# Antibody Fv changes against a predicted Carboxydocella nucleotidyltransferase

The target was a predicted nucleotidyltransferase from Carboxydocella.

Target sequence: MIKFNKINFQKIKQRLPLTSQIFSRYSEEIIAVYLFGSLVKDNIKPLSDIDLAILFNFKLTQTVMVDLENRIFIELIRFLETEEIDGIVLNYQPISRQFAVLKNKQILYCSDHKKRIDFETGVILSYLDFKPYREEFNREFVRALGGR

Starting Fv, with heavy (HC) and light (LC) chains each numbered sequentially: VH: EVQLQQSGPELVQPGASVKISCKTSGYSLTDVARHWVKQSHGKSLEWIGGIRTLSGTTSYKQSFKDKATLTVDKSSSTAYMELNSLTSEDSAVYYCATHNYDYWGQGTLVTVSA VL: DILLTQSPAILSVSPGERVSFSCRASQSVNLFLHWFQQRINGSPRLLIEYAFALGSGIPSRFSGSGSGTDFTLTINSVESEDIADYYCQQFGSYPWTFGSGTKLEIK

Here is the predicted structure of the unmutated complex.
Amino acid sequence: MIKFNKINFQKIKQRLPLTSQIFSRYSEEIIAVYLFGSLVKDNIKPLSDIDLAILFNFKLTQTVMVDLENRIFIELIRFLETEEIDGIVLNYQPISRQFAVLKNKQILYCSDHKKRIDFETGVILSYLDFKPYREEFNREFVRALGGR
Amino acid sequence: EVQLQQSGPELVQPGASVKISCKTSGYSLTDVARHWVKQSHGKSLEWIGGIRTLSGTTSYKQSFKDKATLTVDKSSSTAYMELNSLTSEDSAVYYCATHNYDYWGQGTLVTVSA
Amino acid sequence: DILLTQSPAILSVSPGERVSFSCRASQSVNLFLHWFQQRINGSPRLLIEYAFALGSGIPSRFSGSGSGTDFTLTINSVESEDIADYYCQQFGSYPWTFGSGTKLEIK
Repeated sequence: MIKFNKINFQKIKQRLPLTSQIFSRYSEEIIAVYLFGSLVKDNIKPLSDIDLAILFNFKLTQTVMVDLENRIFIELIRFLETEEIDGIVLNYQPISRQFAVLKNKQILYCSDHKKRIDFETGVILSYLDFKPYREEFNREFVRALGGR
Repeated sequence: EVQLQQSGPELVQPGASVKISCKTSGYSLTDVARHWVKQSHGKSLEWIGGIRTLSGTTSYKQSFKDKATLTVDKSSSTAYMELNSLTSEDSAVYYCATHNYDYWGQGTLVTVSA
Repeated sequence: DILLTQSPAILSVSPGERVSFSCRASQSVNLFLHWFQQRINGSPRLLIEYAFALGSGIPSRFSGSGSGTDFTLTINSVESEDIADYYCQQFGSYPWTFGSGTKLEIK
């Protein structure tokens, strides 16, 4: 299976940065697209999935977000010539899943920097409020800000 | 199935304006923009501009920025293009197309004659 | 503006022959190029997206290749229904532009 490893790896590496042009055609619907998982850690293997998360504009309904994600994934499967793409609509994932995506992310596309940062900040703060270790983090966070 | 139905042909005088409609039948949640394209007789296709169906935000090729005005009526699923100050160089067939160019209207012939 | 040059202007072939259409861009558009078919009195029809991906419902005798500045549309075995004008369109850089077209004729 020598040809499988070489061709897929080089093609994906070449084309993945170009996917931003696909996403830009949805610039009012998409706030950001994140790459996460093994590919972010430069851990490119022949059988690695391309793990993507799409943050949509919150004015869209969930039904529209799902339909757009499906359309965009068809375009990505065609453009990258691989079915090894695993994608999620980030807007409605549980906070723990959203935080896991953001922890080790690479941003493939962003249409609105402020909306992206506001979302990411909200996820981080909500994740820390959810949990048994929130008080420990809050003490360290407040100490870093000079006791405020 | 998605279908785009354009308004009928227009025969107009120089200096007049014309408003072309493009009505969508069938529903597509992924048709997030509408494009407009000009085709003069014996010439290639020329992108005029596009309009976002959600926001009404427009983009235009620079040469059409003062010529064409794109609007959308979400309640009737209809996009419009108004062409102003018509000259003989505006005589053409005008098409609307979906965001991904999967579907095109039948075209609207505009003839500008003295 | 990116200029797309299509050649030749007219292709005249017999039924069943293989034919290729050329589109050359004045600067790289990577893979962001579409091919369209327009029959007489018809609207444009999407054949190929992203230089190589067959559009929905398009017969497998059509194929696309190329990247950057040089692109090719191929019909493996021409049929009489393929009599049409063929256009390339780039969407790598605003404004979107179309090629001048190639007319396919059947001898």

Every structure and binding outcome here came from a predictive model, not from measurement.

## Step 1: HC L29Y, HC S55T, LC Y50R

This variant scored far below the starting design, the first incumbent, and could not be placed reliably. LC Tyr50 had rested against target Ile22 and Phe79 and hydrogen-bonded to Glu75, a dual role that arginine may fill poorly. HC Ser55 had bonded to target Glu28, while HC Leu29 had no stable contact.

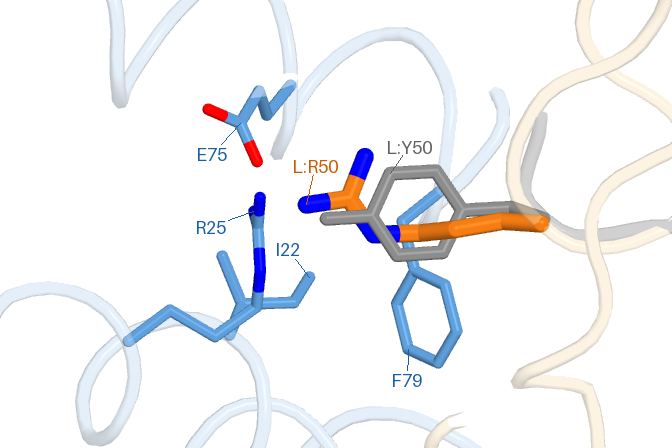
LC Y50R overlaid on the earlier pose near target Ile22, Glu75 and Phe79, with the old side chain gray, the new one orange and target residues blue. Each close-up shows one of several predicted models, with close polar atoms joined by dashes; the text counts only contacts that most of the models share.

## Step 2: HC S55G, LC Y50K

The pair was predicted to be severely damaging, again leaving the binding geometry uncertain. Glycine removed the hydroxyl that reached target Glu28, and lysine removed the ring beside target Ile22 and Phe79. Either loss could have been responsible.

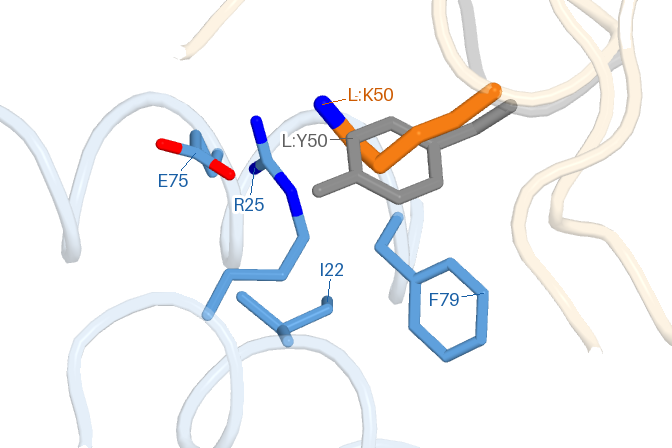
LC Y50K overlaid on the earlier pose near target Ile22, Glu75 and Phe79.

## Step 3: LC G55M, LC F91I

The modelled interface improved, and this design became the incumbent. LC Met55 lay against target Arg78, where glycine had offered nothing, and LC Ile91 preserved phenylalanine's contact with target Arg25. Covering the aliphatic part of Arg78 plausibly helped, despite LC Glu49 now sitting near the like-charged target Glu75, but neither change was tested alone.

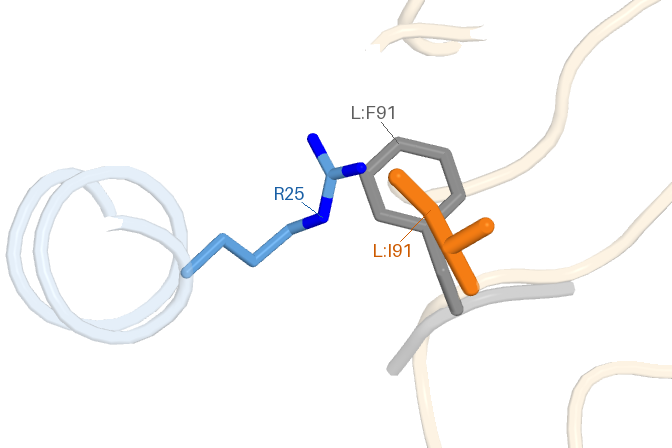
LC F91I beside target Arg25.

## Step 4: HC L54F, LC G92E

These changes were predicted to be neutral and were not kept. HC Leu54 had only grazed target Glu29 and Leu60, whereas phenylalanine reached Lys59 and Leu60. LC Glu92 retained glycine's hydrogen bond to target Gln21, a backbone interaction needing no particular side chain.

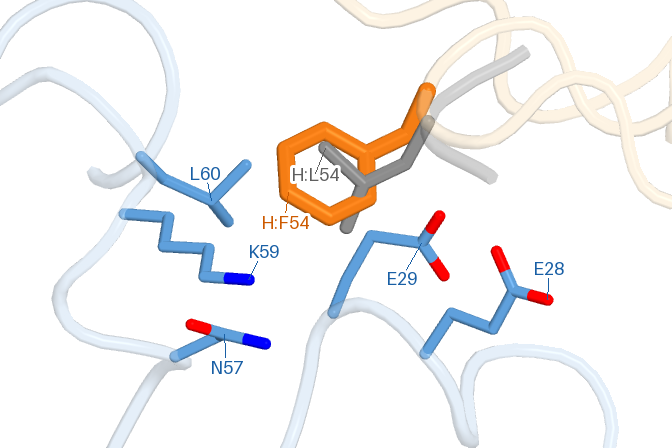
HC L54F near target Glu29, Lys59 and Leu60.

## Step 5: HC Y27E, LC F32Y, LC I91L

The combination was predicted to be tolerated, leaving the incumbent in place. HC Glu27 lost tyrosine's hydrogen bond and packing with target Arg71. LC Tyr32 stayed against target Gln21 and bonded to Ser24 but left Leu18 and Phe79, while LC Leu31 picked up Leu18 and Gln21. LC Leu91 still met target Arg25. These gains may have offset the losses, which included HC Thr57's bond to target Glu28.

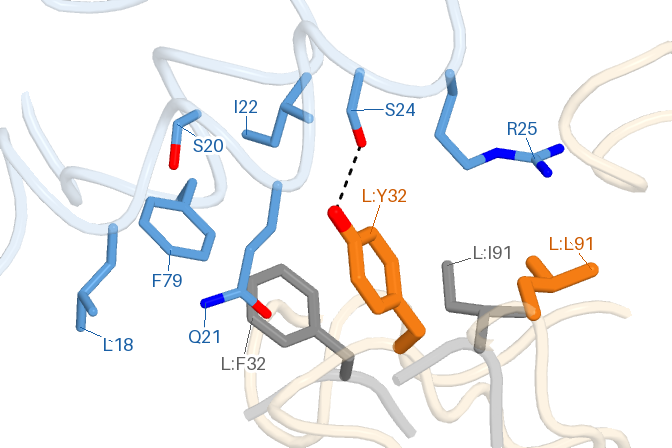
LC F32Y and I91L near target Leu18, Gln21, Ser24, Arg25 and Phe79.

## Step 6: HC R52H, HC N100Y, LC F32H

This was a much poorer predicted binder, with no dependable placement. HC Arg52 had formed a salt bridge with target Glu29 and bonded to the Arg25 backbone, HC Asn100 had bonded to target Arg25 and Tyr26, and LC Phe32 had covered target Leu18, Gln21 and Phe79. Histidine lacks arginine's reach and reliable charge, and tyrosine may have crowded asparagine's site.

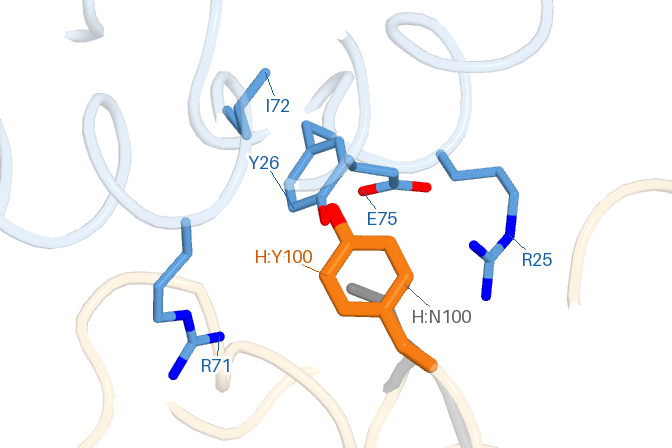
HC N100Y overlaid on the earlier pose near target Arg25, Tyr26 and Glu75.

## Step 7: HC S28R, HC T30K, LC F32T

The modelled interface deteriorated sharply, and the Fv shifted position. In CDR-H1, Ser28 and Thr30 had hydrogen-bonded to target Asp67, with Thr30 also meeting Val64, Leu68 and Arg71. HC Arg28 only brushed Asp67, and HC Lys30 disengaged. LC Thr32 kept target Gln21 but seemed too small to span Leu18 and Phe79.

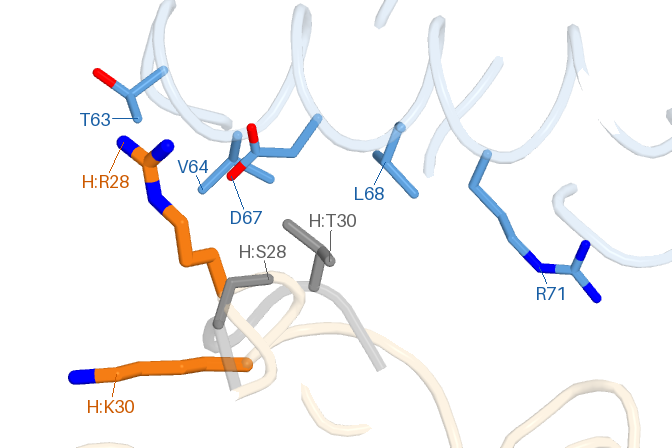
HC S28R and T30K near target Val64, Asp67, Leu68 and Arg71.

## Step 8: LC F32Y, LC F52I, LC M55G

These changes were predicted to be strongly deleterious, and the complex could not be modelled with confidence. LC Phe52 had lain against target Arg15, Phe79 and Glu81, and LC Met55 against Arg78. Since LC F32Y was tolerated in step 5, suspicion fell on trimming these two CDR-L2 side chains, or on the combination.

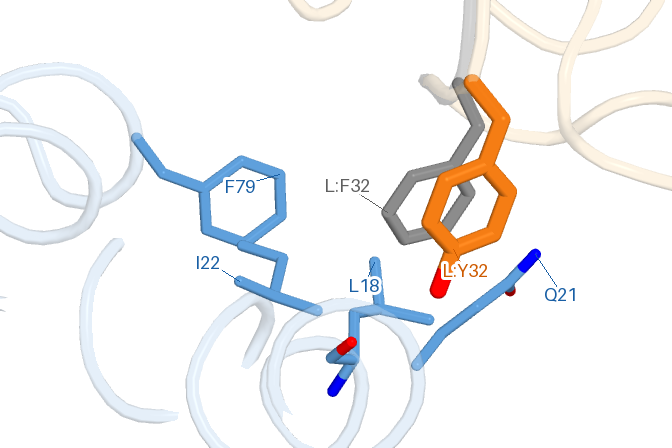
LC F32Y overlaid on the earlier pose near target Leu18, Gln21 and Phe79.

## Step 9: HC Y27R, HC S28T, HC S55D

The variant scored below the incumbent. HC Arg27 formed a salt bridge with target Asp67 but approached the positive Arg71, while HC Thr28 kept the bond to Asp67. HC Asp55 replaced a hydrogen bond to target Glu28 with likely repulsion, and HC Arg52 lost its bridge to target Glu29. New salt bridges from HC Asp31 and Arg34 apparently did not compensate.

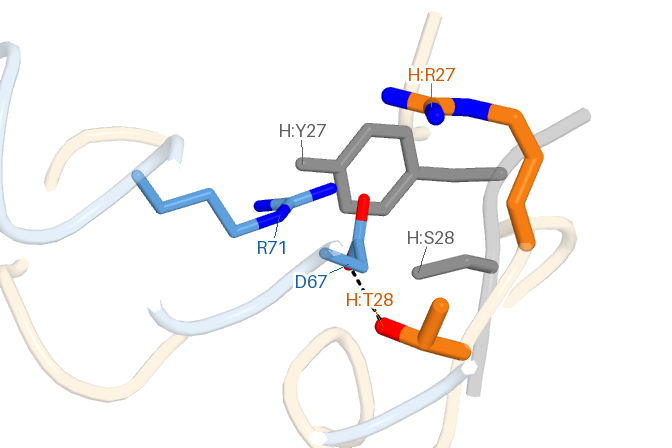
HC Y27R and S28T beside target Asp67 and Arg71.

## Step 10: LC F52V, LC M55V

Two valines made a poorer predicted binder. LC Val52 touched target Glu81 but no longer Arg15 or Phe79, and LC Val55 lost methionine's contact with target Arg78. In keeping with step 8, shorter nonpolar side chains appeared to give up surface without adding hydrogen bonds.

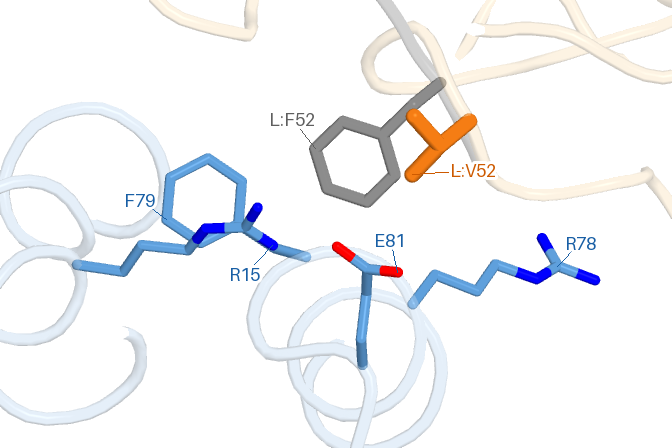
LC F52V near target Arg15, Phe79 and Glu81.

## Step 11: HC V32I, HC L54F, LC N30Q

This set was predicted to be damaging. HC Ile32 lost valine's contacts with target Tyr26 and Glu29, LC Gln30 loosened asparagine's hold on target Leu18, and the bridge from HC Arg52 to target Glu29 disappeared. HC Phe54 spread across target Glu28, Glu29, Lys59 and Leu60; having been tolerated in step 4, it was a less likely cause.

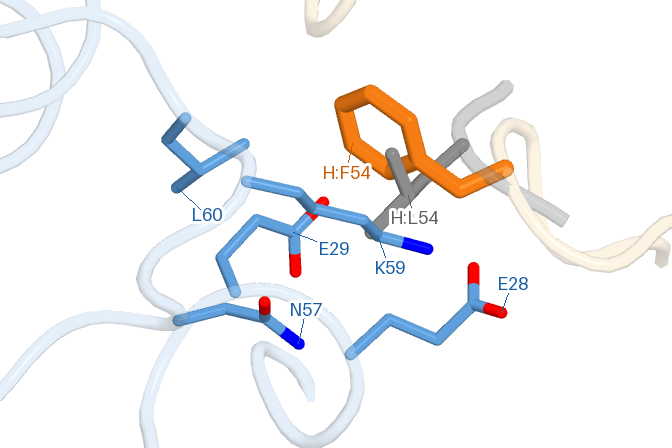
HC L54F near target Glu28, Glu29, Lys59 and Leu60.

## Step 12: HC L54I, HC S55P

The result scored far below the incumbent. HC Ile54 sat more firmly against target Leu60 than leucine had, but HC Pro55 lost serine's hydrogen bond to target Glu28. Proline has no donor and restricts the backbone, so it may also have strained CDR-H2.

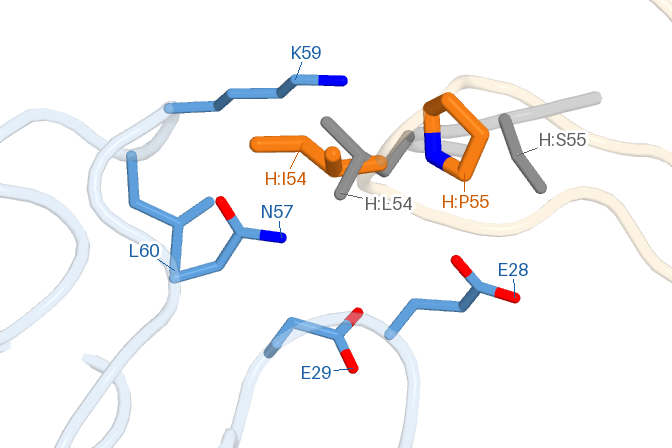
HC L54I and S55P near target Glu28 and Leu60.

## Step 13: HC T30E, HC H35W, LC F52H

Together these were predicted to be neutral, so the incumbent stood. HC Glu30 retained only target Val64 among threonine's partners, and HC Trp35 lost histidine's marginal contact with target Arg25. LC His52 left target Phe79 but hydrogen-bonded to Arg15, Glu81 and the Arg78 backbone, suggesting that polar contacts could substitute for phenylalanine's packing.

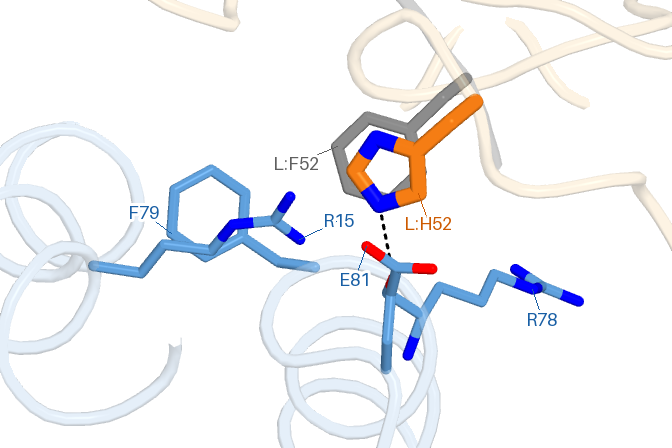
LC F52H near target Arg15, Arg78, Phe79 and Glu81.

## Step 14: HC Y27F, HC S55N, LC N30T

The modelled interface deteriorated. HC Asn55 still bonded to target Glu28, and LC Thr30 still met target Leu18. HC Phe27 lost tyrosine's hold on target Arg71, but so had glutamate in step 5 without a net penalty, so the contacts did not fully explain the decline.

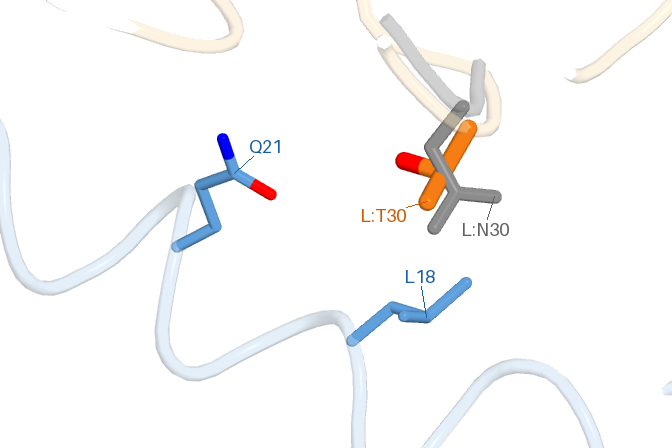
LC N30T near target Leu18 and Gln21.

## Step 15: HC V32P, HC A33S, LC F52T

These changes were predicted to be advantageous and were carried forward. HC Pro32 kept target Tyr26 and exchanged Glu29 for Leu68, a better match for a nonpolar ring. HC Ser33, like alanine, made no lasting contact. LC Thr52 gave up phenylalanine's packing but hydrogen-bonded to target Glu81, which the similarly sized valine could not do. HC Asp31 also bridged to target Arg71 and HC Leu54 settled against target Leu60, while HC His99 lost its bond to the target Arg25 backbone. No single change could be credited.

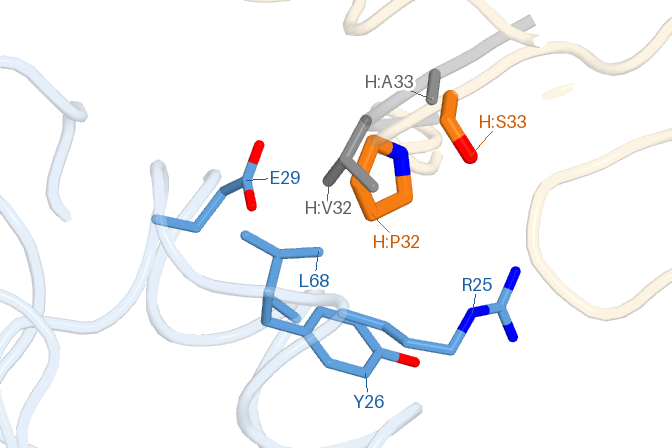
HC V32P and A33S near target Tyr26, Glu29 and Leu68.

## The resulting design

The best design combined LC G55M and F91I with HC V32P, HC A33S and LC F52T. It scored far above the start, with a confidently modelled interface.

Final sequences: VH: EVQLQQSGPELVQPGASVKISCKTSGYSLTDPSRHWVKQSHGKSLEWIGGIRTLSGTTSYKQSFKDKATLTVDKSSSTAYMELNSLTSEDSAVYYCATHNYDYWGQGTLVTVSA VL: DILLTQSPAILSVSPGERVSFSCRASQSVNLFLHWFQQRINGSPRLLIEYATALMSGIPSRFSGSGSGTDFTLTINSVESEDIADYYCQQIGSYPWTFGSGTKLEIK

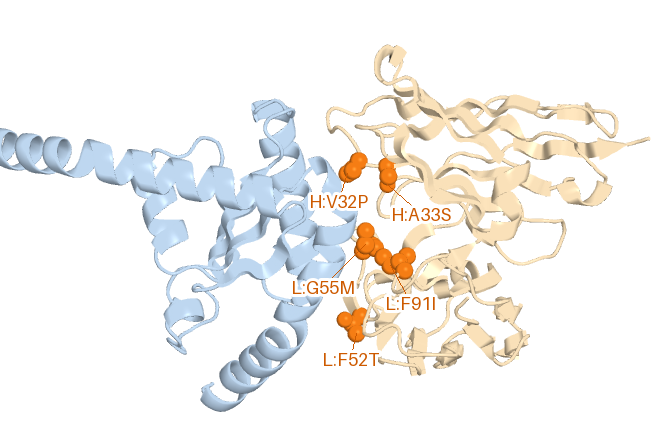
The final complex, with the target pale blue, the binder pale orange and side chains differing from the start as orange spheres.

## What the predictions favored

Because changes came in groups, these preferences were inferences. Target Arg25 and Tyr26 were held by HC His99 and Asn100, with nonpolar support from HC Pro32 and LC Ile91. The acidic target Glu28 and Glu29 suited a long cation at HC 52 and small hydroxyls at HC 55 and 57. Target Arg71 paired with HC Asp31, although that bridge also appeared in poorer variants.

The hydrophobic patch of target Leu18, Ile22 and Phe79 favored LC Leu31 and aromatic rings at LC 32 and 50, with Tyr50 also bonding to target Glu75. Beside it, the predictions favored methionine at LC 55 over target Arg78 and a hydrogen-bonding side chain at LC 52 for target Glu81.

The combinations to avoid were those that replaced HC Ser55 or Arg52, put a cation at LC 50 or in CDR-H1, swapped LC Phe32 for a smaller polar residue, or shortened LC 52 and 55 together to nonpolar side chains or glycine.